Nanobody designs against a Sphingomonadales ABM domain-containing protein

The surface covered by the binder comprised a helical face of the target, an adjacent strand and the N-terminus, mixing exposed leucines with charged side chains. The target was an ABM domain-containing protein from Sphingomonadales, possibly one domain of it, and the binder was a nanobody (VHH). All structures and binding outcomes here came from computation, not experiment.

Target sequence: MQNLVFVRFFPKEGAFDRVKAILETMVENTRTEPGCLVYDLYEVKDPEGNGGVLGLVEQYRDDAALLAHREYQYYKDYRATIMDYLRAPIEVNLLNPIDVR

Starting nanobody: QVKLEESGGGLVQAGGSLRLSCAASGRTSEINAMGWFRQTPGKERELVAAIKMISGSTHYADSVKGRFTISRDNAKSTVYLQMNSLKPEDTAVYYCAALAYGSDLNYWGPGTQVTVSS

Residues are numbered sequentially along each chain, not by an antibody scheme. Every replacement was made in the binder, on the best design so far (the incumbent), and judged against it.

Design 1. According to the prediction, the p.Ala98Trp/p.Asp104Glu variant bound far worse than the incumbent. In CDR3, Ala98 had grazed target Leu67, while Asp104 had formed a salt bridge with target Arg79 and a backbone hydrogen bond to Tyr75. The variant could not be docked reliably. Tryptophan's bulk or glutamate's extra length may have been responsible, but the two were not separated.

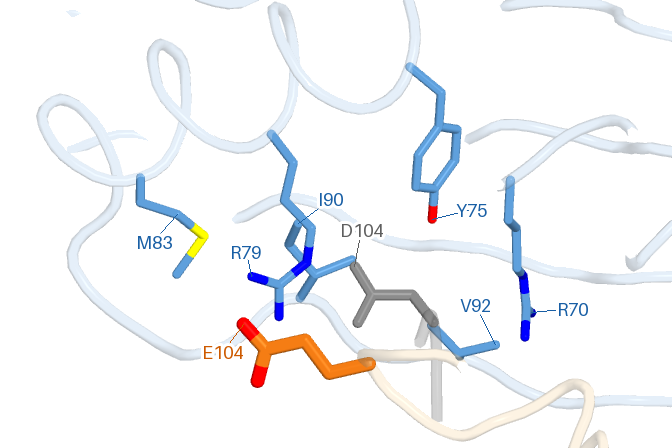
Replacement p.Asp104Glu overlaid on the earlier pose near target Tyr75 and Arg79, with the old side chain gray, the new one orange and target residues blue. Only one of the repeated predictions is pictured each time, with dashes for its possible hydrogen bonds; some don't hold up in repeat predictions, and the text doesn't count them.

Design 2. Replacement p.Asp104Asn left the nanobody a far weaker predicted binder, with no dependable model of the complex. Asparagine has nearly the shape of aspartate but lacks its charge, suggesting that the salt bridge to target Arg79 mattered.

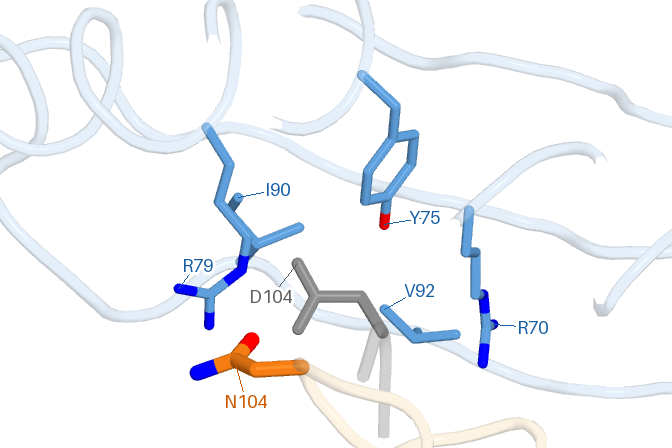
Replacement p.Asp104Asn overlaid on the earlier pose near target Arg70, Tyr75 and Arg79.

Design 3. Once p.Leu105Val was introduced, the modelled interaction strengthened, and this design became the incumbent. Like the leucine, Val105 in CDR3 lay against target Arg79, and it added a backbone hydrogen bond to Arg70. A shorter side chain, branched close to the backbone, may have seated the loop better.

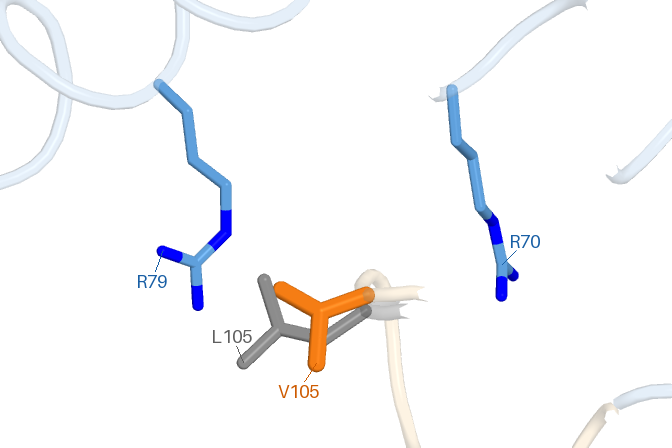
Replacement p.Leu105Val with target Arg70 and Arg79.

Design 4. The p.Ala97Met/p.Tyr101Leu variant was predicted to bind far worse than the incumbent. In CDR3, Ala97 had rested on target Leu67, while Tyr101 had touched Leu94 and hydrogen-bonded to Asn96. No trustworthy pose emerged. Methionine may have crowded a tight spot, and leucine lacks tyrosine's hydroxyl, but neither could be blamed alone.

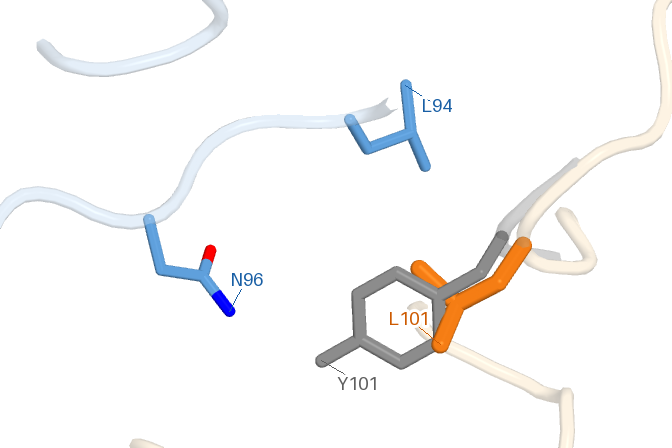
Replacement p.Tyr101Leu with target Leu94 and Asn96.

Design 5. Replacement p.Lys52Arg made the nanobody a weaker binder in the model. Lys52 in CDR2 had touched target Met1, hydrogen-bonded to Asn3 and formed a salt bridge with Asp63. Arginine kept these and reached the Gln2 backbone, giving up only the packing against Asp63. The contacts did not clearly explain the decline.

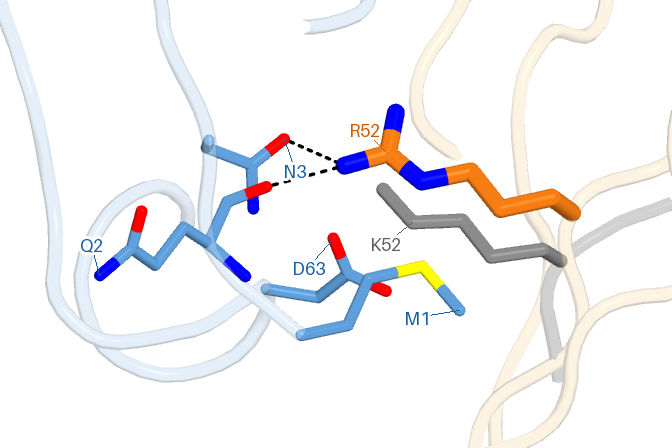
Replacement p.Lys52Arg with target Met1, Gln2, Asn3 and Asp63.

Design 6. With p.Asn106Ile in place, the predicted interaction weakened sharply, and the binder's position became uncertain. Asn106 in CDR3 had nestled against target Leu67 and Arg70, hydrogen-bonding to the Leu67 backbone and to Glu71. Isoleucine's side chain cannot make such bonds, which probably accounted for the loss.

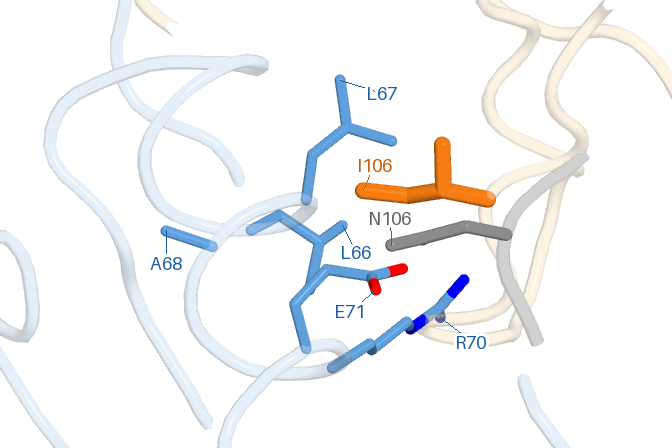
Replacement p.Asn106Ile overlaid on the earlier pose near target Leu67, Arg70 and Glu71.

Design 7. By the prediction, the p.Asn32His/p.Ala33Ser variant bound better than the incumbent, which it succeeded. In CDR1, His32 lay on target Leu94 as asparagine had, while the Ser33 hydroxyl hydrogen-bonded to Asp63, which alanine had only brushed. Binder Tyr101 also gained a backbone-to-backbone hydrogen bond with target Leu94. The new bonds plausibly helped, although the credit belonged to the pair of replacements.

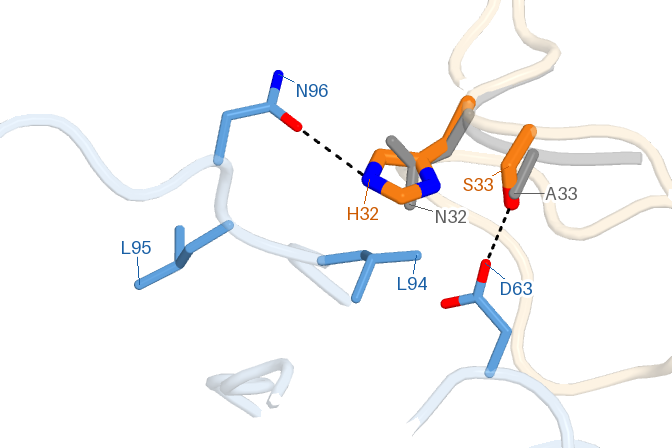
Replacements p.Asn32His/p.Ala33Ser with target Asp63, Leu94 and Asn96.

Design 8. Replacement p.Val105Thr left the nanobody about as good a binder by computation, and valine was retained. Valine had packed against target Arg79, whereas threonine only skimmed Arg70 and Arg79. The two share a size and branched shape, so shape may have counted for more here than close contact.

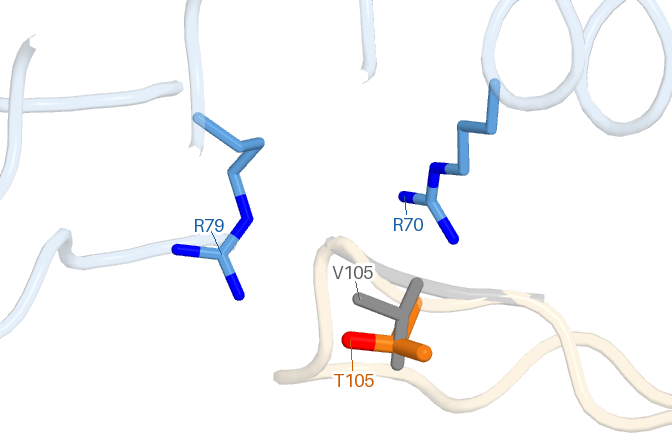
Replacement p.Val105Thr with target Arg70 and Arg79.

Design 9. Once p.Asp104Trp was introduced, the computed interaction weakened. Aspartate had touched target Arg79 and Val92. Tryptophan kept those contacts and the backbone bond to Tyr75, and spread onto Tyr78, Ile82, Met83 and Ile90. That broad, largely hydrophobic contact apparently did not repay the loss of the Arg79 salt bridge.

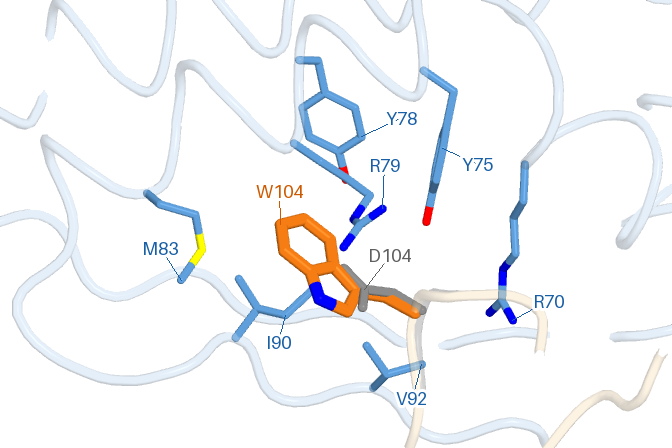
Replacement p.Asp104Trp with target Tyr75, Tyr78, Arg79, Met83, Ile90 and Val92.

Design 10. According to the prediction, the p.Leu99Ile/p.Asp104Pro variant bound far worse than the incumbent. Ile99 in CDR3 covered target Asp63, Leu66 and Leu67 just as leucine had. Pro104 kept the Tyr75 backbone bond and the packing on Arg79 and Val92, but the salt bridge vanished, and binder Val105 came away from Arg79. Proline, uncharged and rigid, was the likelier cause, though it was not isolated.

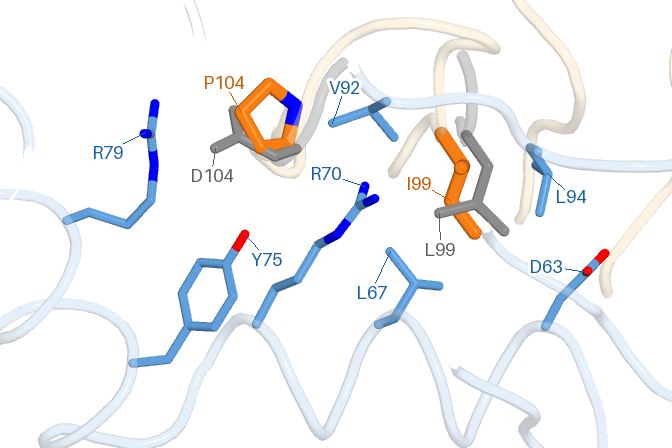
Replacements p.Leu99Ile/p.Asp104Pro with target Asp63, Leu67, Tyr75, Arg79 and Val92.

Design 11. Replacements p.Leu99Ile/p.Tyr101Leu gave a binder predicted to be about equally good, and neither was kept. Ile99 again preserved leucine's contacts. Leu101 packed against target Leu94 but lost tyrosine's backbone bond to it and the contacts with Asn96. Hydrophobic packing may have compensated in this setting.

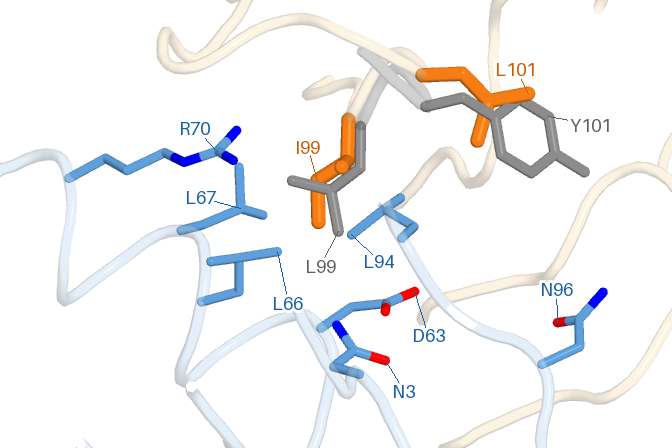
Replacements p.Leu99Ile/p.Tyr101Leu with target Asp63, Leu66, Leu67, Leu94 and Asn96.

Design 12. After p.Asp104Ser was introduced, the modelled interaction weakened. Serine kept the backbone bond to target Tyr75 and hydrogen-bonded to Arg79, but the salt bridge and the packing on Arg79 and Val92 were gone. Binder Val105 also lost its hold on Arg79. A neutral hydrogen bond seemed a poor substitute for the charge pair.

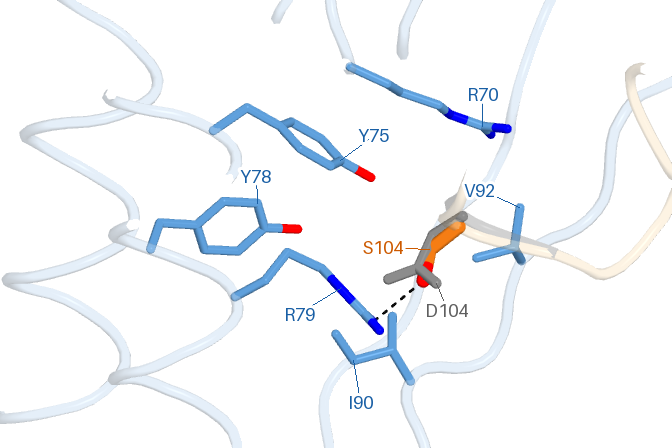
Replacement p.Asp104Ser with target Tyr75, Arg79 and Val92.

Design 13. The p.Lys52Arg variant, now built on His32 and Ser33, was predicted to bind better than the incumbent and took its place. Lysine here had only touched target Met1 and paired with Asp63. Arginine did both and added hydrogen bonds to the backbones of Met1 and Gln2, as its guanidinium group is well suited to do. The reversal from design 5 suggested that its value depended on the CDR1 residues.

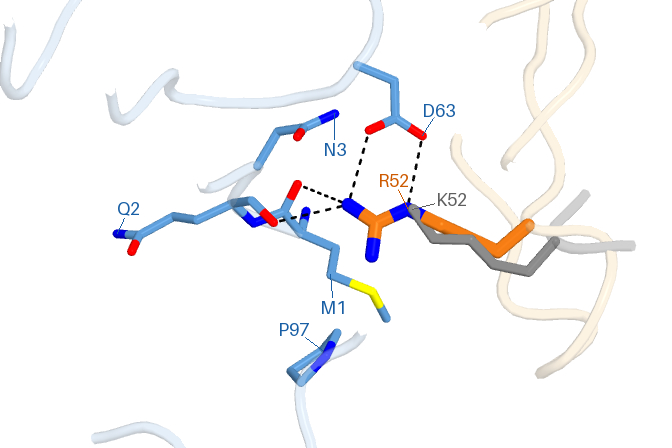
Replacement p.Lys52Arg with target Met1, Gln2, Asn3 and Asp63.

Design 14. Replacement p.Tyr101Leu left the nanobody a weaker predicted binder. Leucine still touched target Leu94 but gave up the backbone bond to it, along with the packing and hydrogen bond at Asn96. Binder Arg52 also lost its bond to the target's Met1 backbone. Design 11 had tolerated leucine alongside Ile99 and Lys52, so tyrosine's advantage appeared to depend on context.

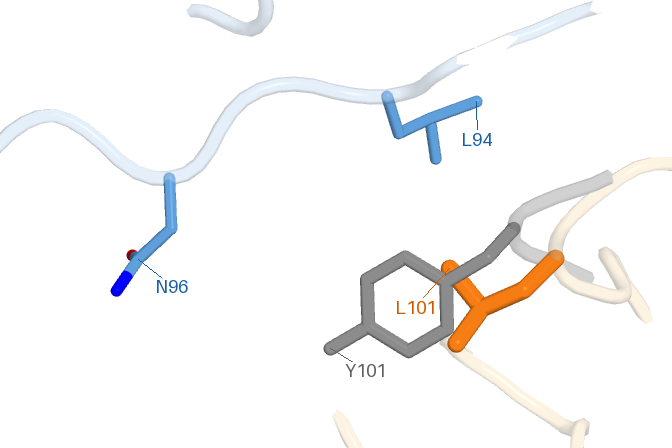
Replacement p.Tyr101Leu with target Leu94 and Asn96.

Design 15. Once p.Leu99Ile/p.Val105Glu was introduced, the computed interaction weakened. Ile99 matched leucine's contacts, while Glu105 gained a salt bridge with target Arg79 and lost the backbone bond to Arg70. Binder Tyr101 lost its backbone bond to Leu94 and its grip on Asn96. The added charge pair may have come at the cost of shifting CDR3, though the replacements' separate effects were unresolved.

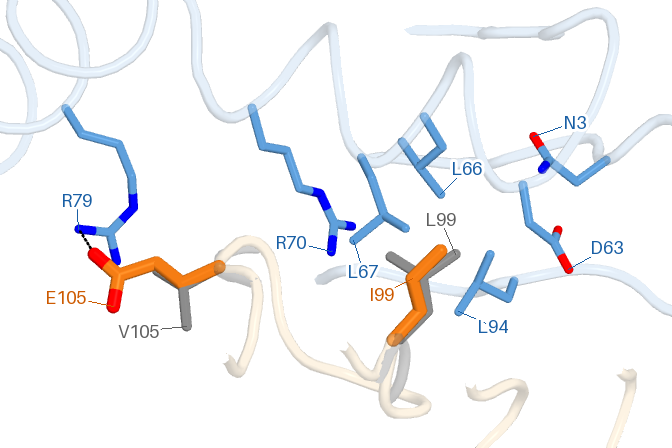
Replacements p.Leu99Ile/p.Val105Glu with target Asp63, Leu66, Leu67, Arg70 and Arg79.

Design 16. In the prediction, the p.Val105Ala variant bound far worse than the incumbent. Alanine kept the backbone bond to target Arg70 but no longer packed against Arg79. Threonine had loosened that packing without penalty, so the contacts alone did not explain the drop. A β-branched side chain may have helped to shape the loop.

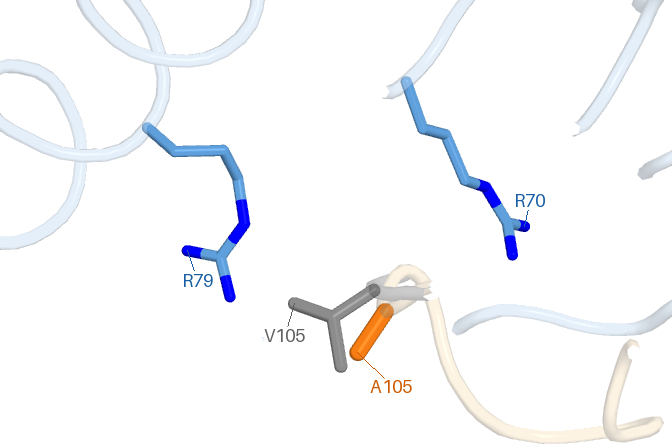
Replacement p.Val105Ala with target Arg70 and Arg79.

Design 17. Replacements p.Ser33Ala/p.Asp104Pro made the nanobody a far weaker binder in the model. Ala33 gave up the hydrogen bond to target Asp63, and Pro104 gave up the Arg79 salt bridge while keeping aspartate's other contacts. Binder Tyr101 also lost its contacts with Leu94 and its hydrogen bond to Asn96. Polar anchors were removed on separate parts of the surface, and either loss could have contributed.

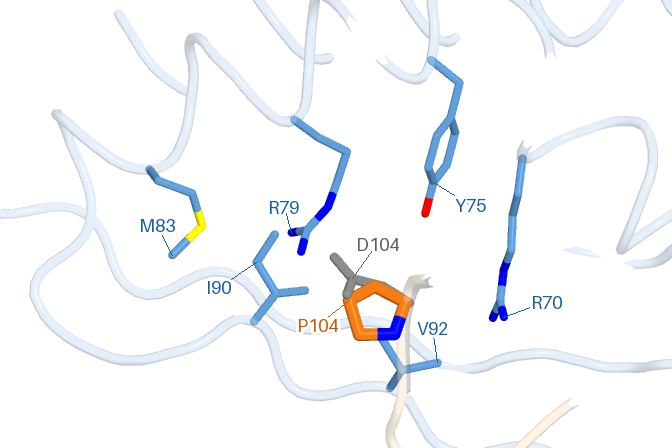
Replacement p.Asp104Pro with target Arg70, Tyr75, Arg79 and Val92.

The best overall was design 13, carrying p.Asn32His/p.Ala33Ser/p.Lys52Arg/p.Leu105Val. It was predicted to bind far better than the starting nanobody, with a confidently modelled interface.

Final nanobody: QVKLEESGGGLVQAGGSLRLSCAASGRTSEIHSMGWFRQTPGKERELVAAIRMISGSTHYADSVKGRFTISRDNAKSTVYLQMNSLKPEDTAVYYCAALAYGSDVNYWGPGTQVTVSS

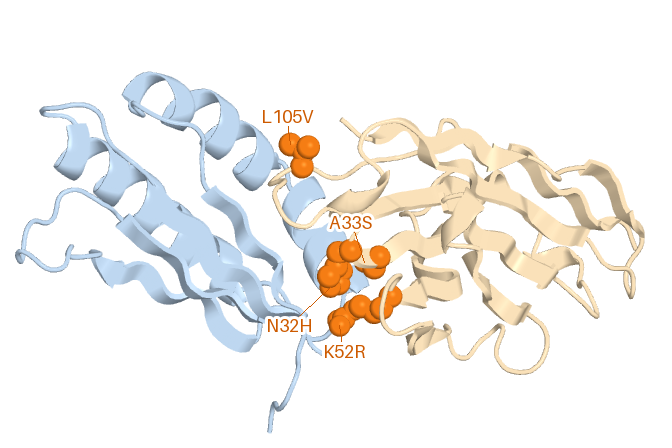
The whole final complex, with the target pale blue, the binder pale orange and side chains differing from the start as orange spheres.

The predictions favored a hydrophobic center with well-matched polar partners around it. Binder Phe37, Leu47, Ala97 and Leu99 covered the target's helical patch of Ala64, Leu66 and Leu67. Target Arg79 was best met by aspartate at binder position 104, with a compact β-branched residue, valine or threonine, at 105. Target Glu71 took hydrogen bonds from binder Asn106 and Trp108, and Arg70 from the CDR3 backbone. Around target Asp63 and the N-terminus, the preferred binder combination was His32, Ser33 and Arg52, with arginine helping only once the other two were present. Binder Tyr101 then suited target Leu94 and Asn96 better than leucine did.

The predictions argued against removing the charge at binder position 104, even in exchange for more hydrophobic contact, and against alanine at 105 or isoleucine at 106. Larger residues at 97 or 98, and glutamate at 104 or 105, were also disfavored, though only in combination with other replacements.